Engineer: The target is ADP-L-glycero-D-manno-heptose-6-epimerase, or possibly one domain of it, and the binder is an antibody Fv.

The target sequence is MKCLVTGGAGFIGSHIIRHLLECGYETICFDNFDPTYDINTKKGNISPFLENNNFELIEGDVRDRELLKKAITDIDYIFDEAAVV

The starting design is VH: DVQLQESGPSLVKPSQTLSLTCSVTGDSISRGLWSWIRKFPGNRLEYMGYVNRIGMNFYNPSLKSRISITRDTSKNQYYLDLNSVTTEDTATYYCANLQRNYWGQGTLVTVSA VL: DIVLTQSPATLSVTPGNSVSLSCRASQSIGKFLHWYQQKSHESPRLLIKYATELQSGIPSRFSGSGSGTDFTLSINSVETEDFGMYFCQQNYDQLKTFGGGTKLEIK

Predicted structure:
């Protein structure tokens, strides 16, 4: 089972990712790492996952339709947590 | 058993492009983070960057203007191009996947006139 | 960049004695610190993940400790095959960084 979490480096998104990885699911973090937010907090949120074989990071903006389309090609579930601005 | 093997020239002239190939057997490069790492004379290691499952890159900011990492999933290979090299780019170059603890054996590239 | 500072740069030891190698991070990195051994003409060999997790096939005389900014690799009763370079590497950030290394050599 393959999952993608938009805003996955945020507070809620990273907790969703941790749970999905604990379930053994392939999980993609999709996050833009907007520099107007605390990037170090986002880095800390995903640091536990960086060496997990089921985890991948795609740095991107959900408004980039072509990138998002590539990222979701083989995805079973999408958790949309991006852009709480 | 998974093997990563670097190939390419051992000698490159200043101002040219250093081009290396990593050939991967025993696992598919269509998933994960496929990296290049180099070791300078004096044993300093530098992470250069990766290519991911959709062909996107992360690059070390110190190299961003000169580096390109690409892949060919049909050949199960990924590549390093480092432009405008100087003698300071002389190093042993490794392909690696740190998530899976895969390392190539390394290839020494000397940049010299 | 997260800077990792290893000390000492060189450590001379008689086989059978125990040693400790230090790695300090320029900011807190939690437990996201790995240790590698590298012998001449070989690839790095992963010893310890996440500061303390000994990897399969690594002798039990190796151990890791620490968290936050201060980390230690310990080798109990050094053997002749242990001589070589040791690097710490942080996995807190997408930009991986390595320490400058500690050379372990025969006294």
């Amino acid at each position: 089972m393959k999952c993608l979490v938009t805003g996955g480096a945020g507070f809620i998104g990273s907790h969703i990712i941790r749970h999905l990885l604990e379930c053994g699911y392939e999980t993609i973090c999709f996050d833009n790492f907007d520099p107007t937010y605390d990037i170090n907090t986002k880095k800390g949120n995903i640091s536990p996952f960086l060496e997990n074989n089921n985890f991948e990071l795609i740095e991107g903006d959900v408004r980039d339709r072509e990138l998002l389309k590539k990222a979701i090609t083989d995805i079973d579930y999408i958790f949309d947590e991006a852009a709480v601005v | 058993d998974v093997q990563l093997q670097e190939s390419g020239p051992s000698l490159v002239k200043p101002s040219q492009t250093l081009s290396l190939t990593c050939s991967v057997t025993g696992d598919s490069i269509s998933r994960g983070l496929w990296s290049w790492i180099r070791k300078f004379p004096g044993n300093r290691l530098e992470y250069m960057g990766y290519v991911n499952r959709i062909g996107m890159n992360f690059y070390n900011p110190s190299l961003k203007s000169r580096i390109s990492i690409t892949r060919d999933t049909s050949k199960n290979q990924y590549y390093l191009d480092l432009n405008s090299v100087t003698t300071e780019d002389t190093a042993t170059y490794y392909c690696a996947n740190l998530q899976r603890n895969y390392w190539g054996q390394g290839t020494l590239v000397t940049v010299s006139a | 960049d997260i800077v990792l500072t290893q000390s000492p740069a060189t450590l001379s030891v008689t086989p059978g004695n125990s040693v400790s190698l230090s790695c300090r991070a320029s900011q807190s990195i939690g437990k996201f610190l790995h240790w590698y051994q590298q012998k001449s003409h070989e690839s790095p060999r992963l010893l310890i993940k996440y500061a303390t997790e000994l990897q399969s096939g690594i002798p039990s005389r190796f151990s890791g400790s620490g968290s936050g900014t201060d980390f230690t690799l310990s080798i109990n009763s050094v053997e002749t095959e242990d001589f070589g370079m040791y690097f710490c590497q942080q996995n807190y950030d997408q930009l991986k960084t390595f320490g400058g290394g500690t050379k372990l050599e025969i006294k």

Where is the site?

Analyst: It spans a helix carrying Ser47 and Leu50, the Glu51 to Asn53 loop, the following strand through Ile58, and nearby Lys2, Leu67 and Ala71. Numbering is sequential along each chain. HC and LC mark the binder's heavy and light chains, and unmarked residues are the target's. All structures and outcomes here are computed, not measured.

Engineer: Explain what HC Arg31 to Lys, LC Tyr50 to Trp and LC Asn91 to Ser together do to binding.

Analyst: They enhance predicted binding, and this mutant becomes the parent sequence. In CDR-H1, HC Lys31 keeps the salt bridge to Glu26 but loses a hydrogen bond to the Asn53 backbone. LC Trp50 rests against Glu51, which tyrosine only grazed, and LC Ser91 preserves contact there. HC Arg100 gains a hydrogen bond to Asn53. No single change can take the credit.

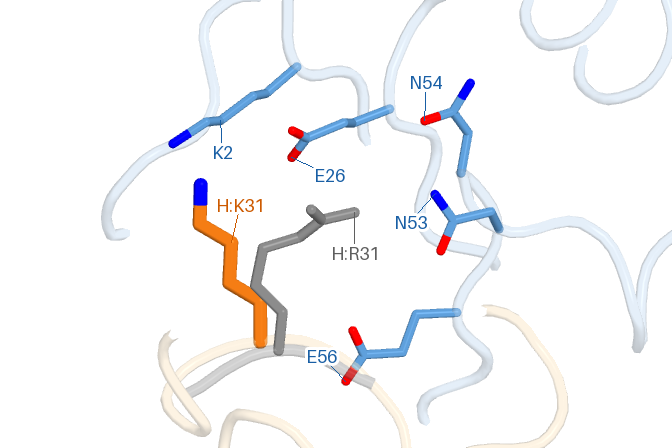
HC Arg31 to Lys, with the old side chain gray, the new one orange, and target residues including Lys2, Glu26 and Asn53 blue. Throughout, dashed lines are the polar contacts of just the one model drawn; the text goes by what most predictions agree on, which may be fewer bonds.

Engineer: Is HC Leu33 to Arg favourable?

Analyst: Yes, the prediction is favourable, and it is carried forward. Leucine simply leaned on Glu56. Arginine adds a salt bridge to it and hydrogen-bonds to the Leu50 and Phe55 backbone, probably a better match for this polar patch. HC Gln99 gives up some backbone bonds and gains one to Glu51.

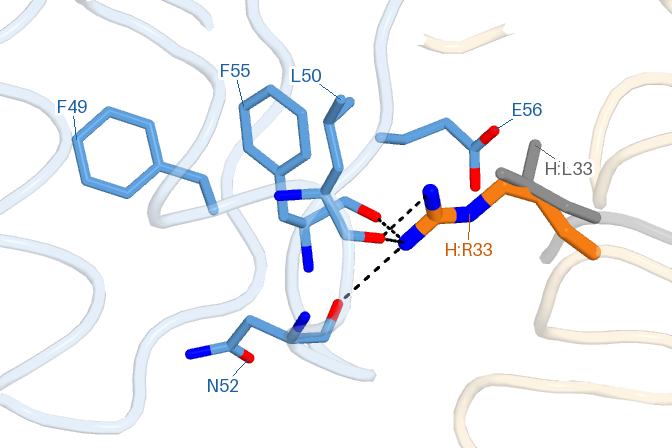
HC Leu33 to Arg, with Leu50, Phe55 and Glu56.

Engineer: How does HC Tyr50 to Ala change affinity?

Analyst: It lowers predicted affinity. This CDR-H2 tyrosine only brushes Glu56 and Leu57, and alanine makes no lasting contact. HC Arg33 loses its bond to Phe55 and HC Gln99 its bond to Glu51, so the ring may position its neighbours.

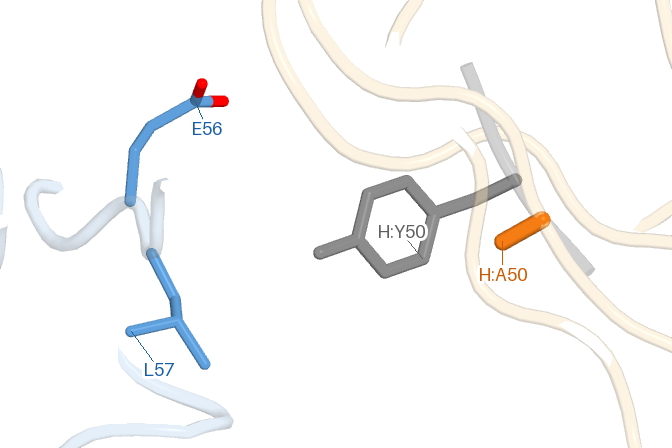
HC Tyr50 to Ala, with Glu56 and Leu57.

Engineer: Is HC Met56 to Ala an improvement on the parent sequence?

Analyst: No, it is a predicted step backward. Methionine reaches from CDR-H2 to Ile58 and Leu67, and alanine appears too short to cover that hydrophobic patch.

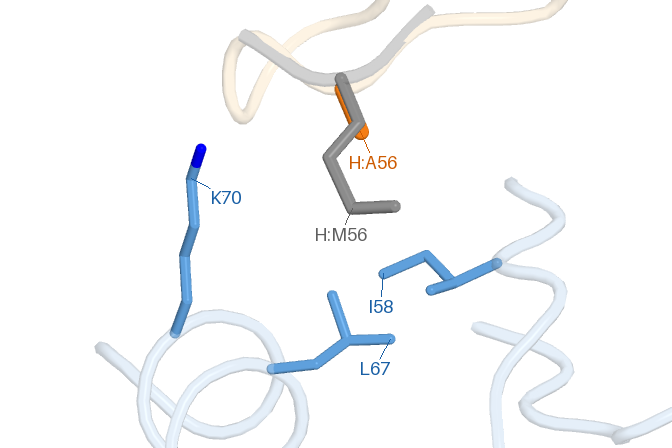
HC Met56 to Ala, with Ile58 and Leu67.

Engineer: Following HC Phe58 to Tyr, HC Gln99 to Met and LC Tyr92 to Leu, how does the binder compare?

Analyst: It is expected to bind far worse. In the parent sequence, HC Gln99 hydrogen-bonds to Glu51, LC Tyr92 lies against Gly44 and Ser47, and HC Phe58 has no stable contact. The mutant cannot be placed reliably, so contacts cannot apportion the blame.

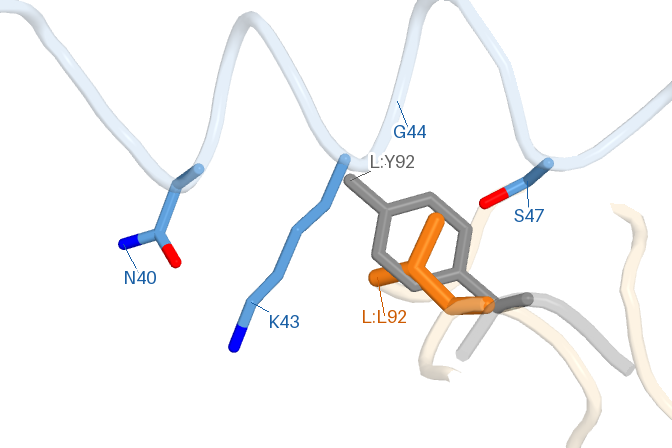
LC Tyr92 to Leu, with Gly44 and Ser47.

Engineer: What does LC Asp93 to Leu do to binding?

Analyst: It leaves predicted binding about unchanged, so the parent sequence stays. This CDR-L3 position trades a salt bridge with Lys43 for nonpolar contact with the same lysine, suggesting the charge pair is dispensable.

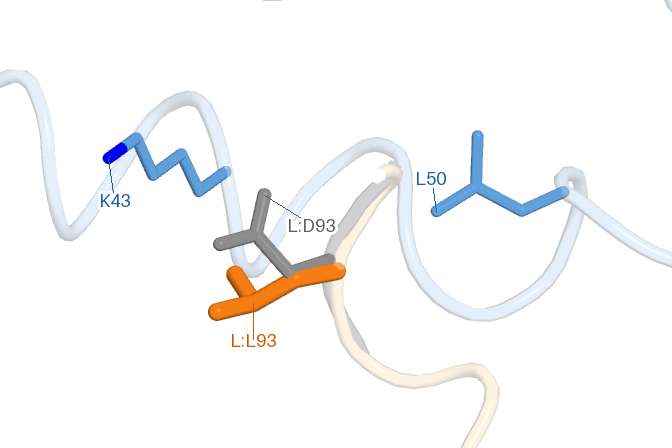
LC Asp93 to Leu, with Lys43 and Leu50.

Engineer: Is HC Gln99 to Tyr a favourable change?

Analyst: No, it is strongly unfavourable in the prediction. Tyrosine spreads from CDR-H3 across Glu51, Asn52 and Asn53, but glutamine's hydrogen bond to Glu51 disappears, as does that of HC Arg100 to Asn53. This loop seems to value well-placed polar groups over bulk.

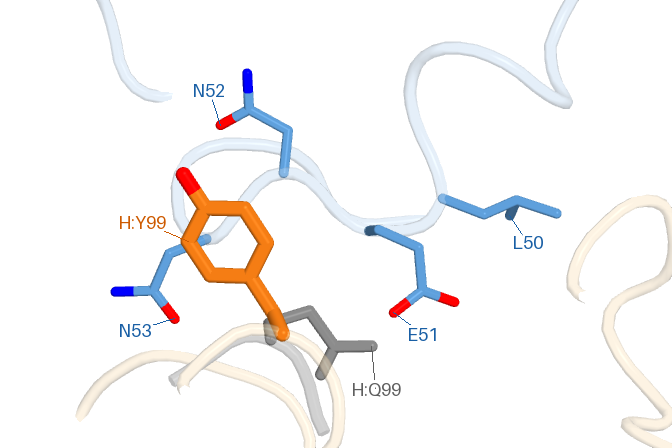
HC Gln99 to Tyr, with Glu51, Asn52 and Asn53.

Engineer: How does LC Ser91 to Ile affect affinity?

Analyst: Computed affinity falls. Both side chains touch Glu51, but with isoleucine, HC Gln99 and HC Arg100 lose their hydrogen bonds to the loop. The larger, branched group may crowd this polar junction.

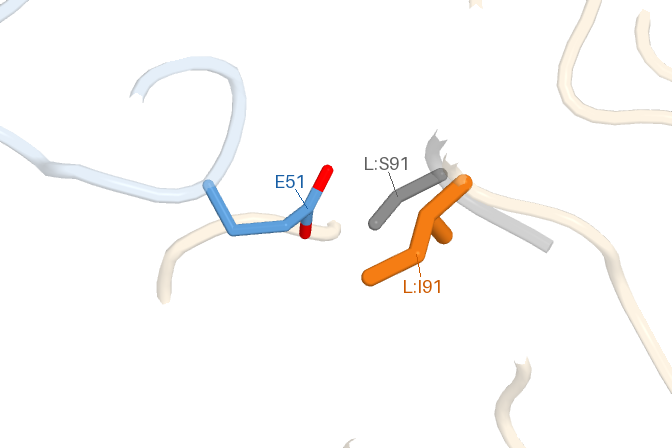
LC Ser91 to Ile, with Glu51.

Engineer: Does LC Tyr92 to Asp improve on the parent sequence?

Analyst: No, it is modelled as a large step backward. Tyrosine covers Gly44 and Ser47 while its backbone bonds to Ser47. With aspartate, no dependable binding arrangement emerges, perhaps because a charge is costly against this helix face.

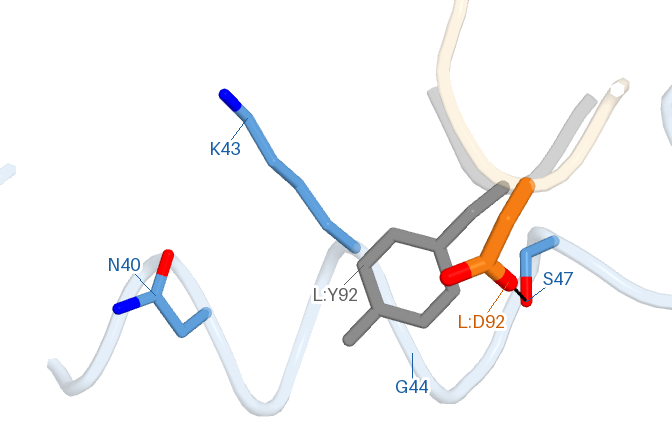
LC Tyr92 to Asp, with Gly44 and Ser47.

Engineer: How does the binder compare after HC Gly32 to Pro?

Analyst: It is predicted to bind worse. Proline makes fuller contact with Glu56 than glycine does, but HC Lys31 loses its salt bridge to Glu26 and HC Arg33 its bond to Phe55. The rigid ring may distort CDR-H1.

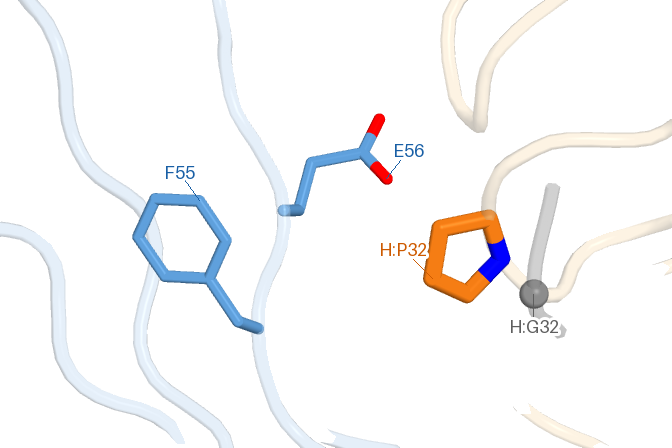
HC Gly32 to Pro, with Phe55 and Glu56.

Engineer: Explain the effect of HC Arg33 to Tyr, HC Leu98 to Val and LC Tyr92 to His.

Analyst: Together they greatly impair predicted binding. HC Tyr33 bonds to the Leu57 backbone but gives up arginine's salt bridge and its bonds to Leu50 and Phe55. LC His92 retains only the backbone bond to Ser47, and HC Val98 skims Glu51 as leucine did. Losing arginine plausibly contributes, but the changes are not separated here.

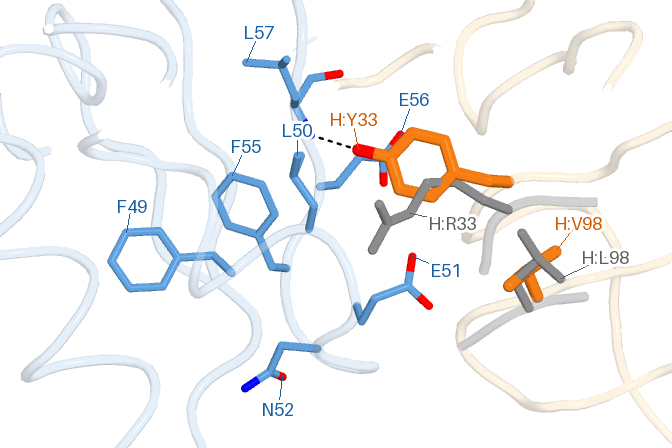
HC Arg33 to Tyr and HC Leu98 to Val, with Leu50, Glu51, Phe55, Glu56 and Leu57.

Engineer: Is HC Arg33 to Met favourable?

Analyst: No, the prediction is unfavourable. Methionine is long but only grazes Leu50, Phe55 and Leu57, without arginine's hydrogen bonds or salt bridge. Length alone seems insufficient.

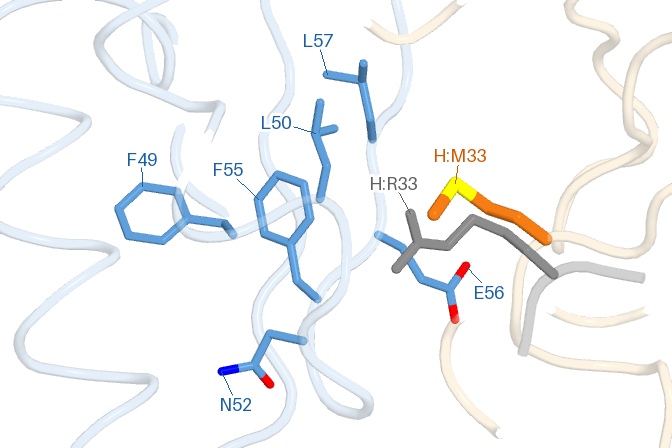
HC Arg33 to Met, with Leu50, Phe55, Glu56 and Leu57.

Engineer: How do HC Met56 to Ala and LC Tyr92 to Leu change affinity?

Analyst: They sharply lower predicted affinity. HC Ala56 abandons Ile58 and Leu67, while LC Leu92 keeps the backbone bond to Ser47 but loses the ring's contact with the helix. The drop exceeds that for alanine alone, so leucine probably adds to it.

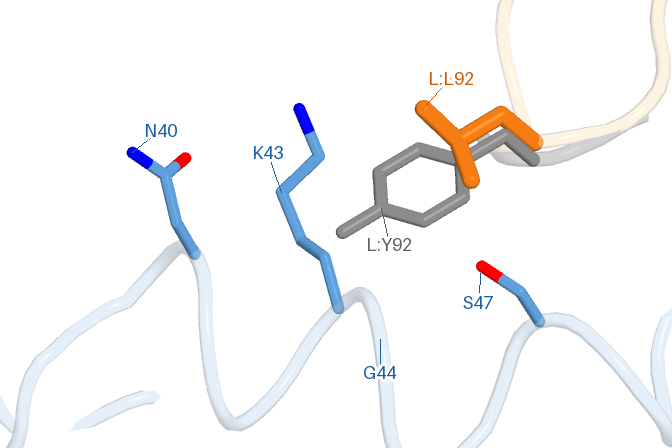
LC Tyr92 to Leu, with Gly44 and Ser47.

Engineer: Are HC Lys31 to Asp and LC Tyr92 to Val an improvement?

Analyst: Yes, a predicted improvement, and the pair enters the parent sequence. The charge reversal moves the salt bridge from Glu26 to Lys2, although it puts HC Asp31 near the like-charged Glu56. LC Val92 keeps only the backbone bond to Ser47. New hydrogen bonds join HC Gly32 to Glu56, HC Asn52 to Leu57 and HC Arg53 to Ala71. These may outweigh the lost contacts, but neither change is isolated.

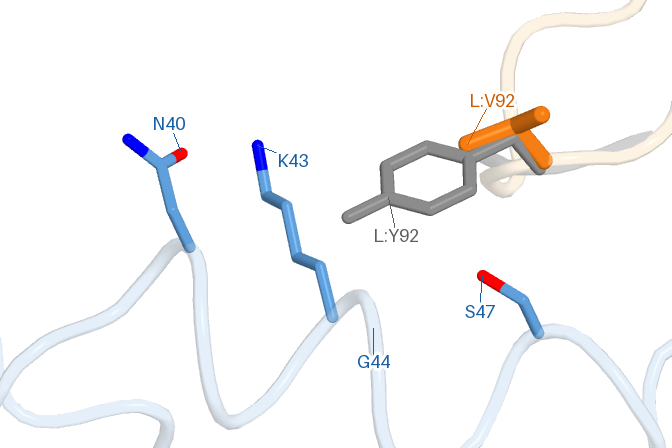
LC Tyr92 to Val, with Gly44 and Ser47.

Engineer: Following HC Tyr50 to Gly, LC Lys49 to His and LC Ser91 to Gly, how does binding compare?

Analyst: It is computed to be far worse. The framework residue LC Lys49 and LC Ser91 both meet Glu51 in the parent sequence, and HC Tyr50 brushes Leu57. The mutant has no trustworthy placement, so the cause is unresolved, though two glycines might loosen the loops.

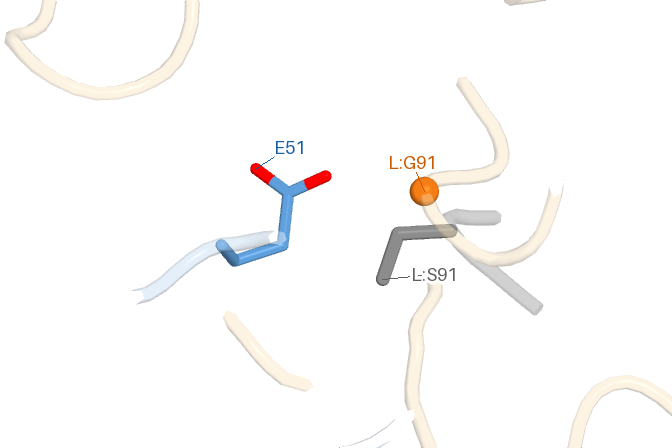
LC Ser91 to Gly, with Glu51.

Engineer: What does HC Arg53 to Lys do?

Analyst: It impairs predicted binding. Arginine extends from CDR-H2 to Ile28 and Glu56 and bonds to the Ala71 backbone. Lysine touches only Glu56, and HC Asp31 loses its salt bridge. The charge is unchanged, so arginine's reach and broad tip probably matter.

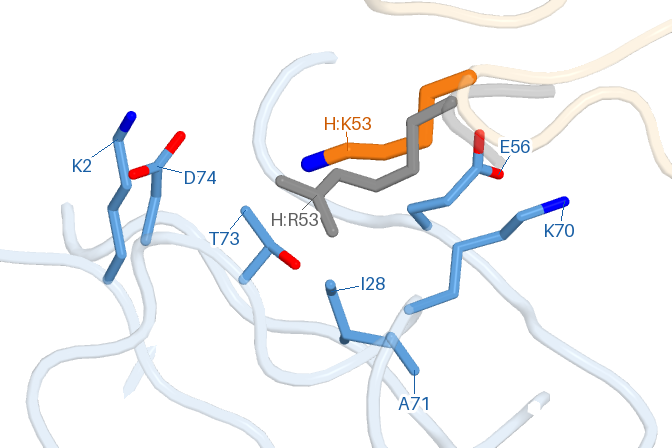
HC Arg53 to Lys, with Ile28, Glu56 and Ala71.

Engineer: Are HC Asp31 to Lys and HC Gln99 to Met favourable?

Analyst: No, they are predicted to be very unfavourable. HC Lys31 pairs with Glu26 in place of Lys2. HC Met99 touches Glu51 and Asn53 but cannot reproduce glutamine's hydrogen bonds to Leu50 and Glu51. That echoes the tyrosine result there, although either change could contribute.

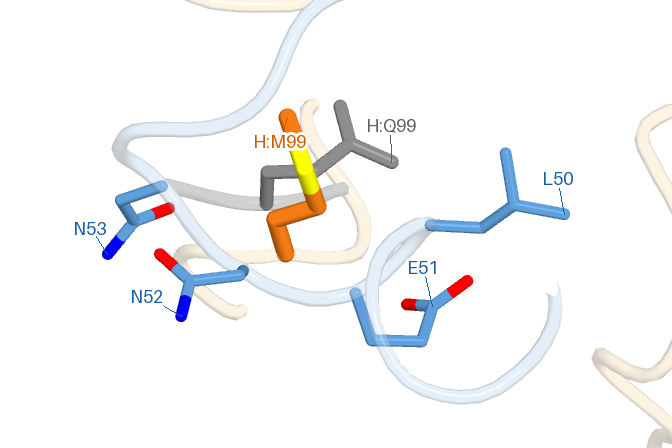
HC Gln99 to Met, with Leu50, Glu51 and Asn53.

Engineer: How do HC Arg53 to Lys and HC Met56 to Ala together change affinity?

Analyst: Modelled affinity drops steeply. HC Lys53 finds a salt bridge with Glu26 but lets go of Ile28 and Ala71, and HC Ala56 leaves Leu67. Each change is unfavourable alone, and their costs appear to accumulate.

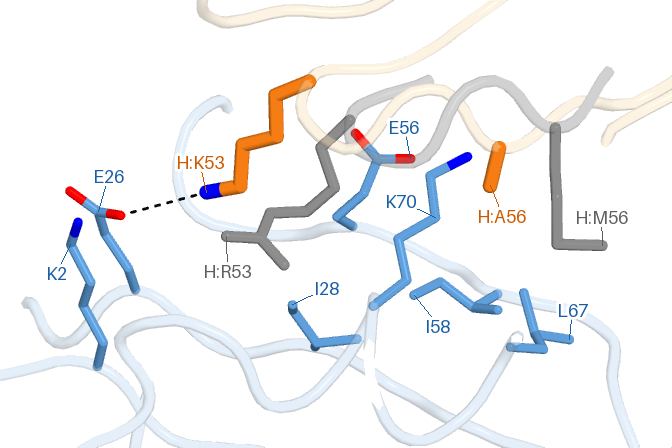
HC Arg53 to Lys and HC Met56 to Ala, with Glu26, Ile28, Glu56 and Leu67.

Engineer: Which design is best overall?

Analyst: The one carrying HC Asp31, HC Arg33, LC Trp50, LC Ser91 and LC Val92. It is predicted to bind far better than the start, with moderate confidence in its interface.

Its sequence is VH: DVQLQESGPSLVKPSQTLSLTCSVTGDSISDGRWSWIRKFPGNRLEYMGYVNRIGMNFYNPSLKSRISITRDTSKNQYYLDLNSVTTEDTATYYCANLQRNYWGQGTLVTVSA VL: DIVLTQSPATLSVTPGNSVSLSCRASQSIGKFLHWYQQKSHESPRLLIKWATELQSGIPSRFSGSGSGTDFTLSINSVETEDFGMYFCQQSVDQLKTFGGGTKLEIK

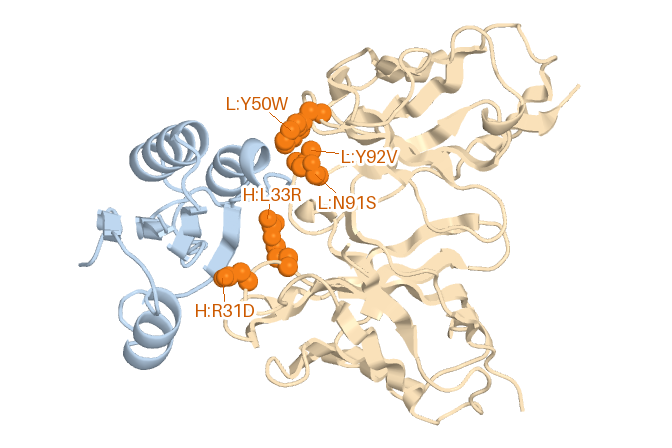
The whole final complex, with the target pale blue, the binder pale orange and side chains that differ from the start as orange spheres.

Engineer: What does this target want from a binder?

Analyst: The predictions favour polar partners around Glu51: glutamine at HC 99 and a small serine at LC 91, with LC Lys49, LC Trp50 and LC Lys96 alongside and HC Arg100 bonding to Asn53. They favour arginine at HC 33 for the Leu50 and Phe55 backbone, and at HC 53 to span Ile28, Glu56 and Ala71. HC 56 needs a long hydrophobic side chain for Leu67, while HC 32 prefers glycine and HC 50 its tyrosine. HC Asp31 and LC Val92 are supported only as a pair, and LC 93 tolerates leucine.

They disfavour bulk at HC 99 or LC 91, proline at HC 32, aspartate at LC 92, replacing the arginines at HC 33 and 53, and trimming HC 50 or 56 to alanine.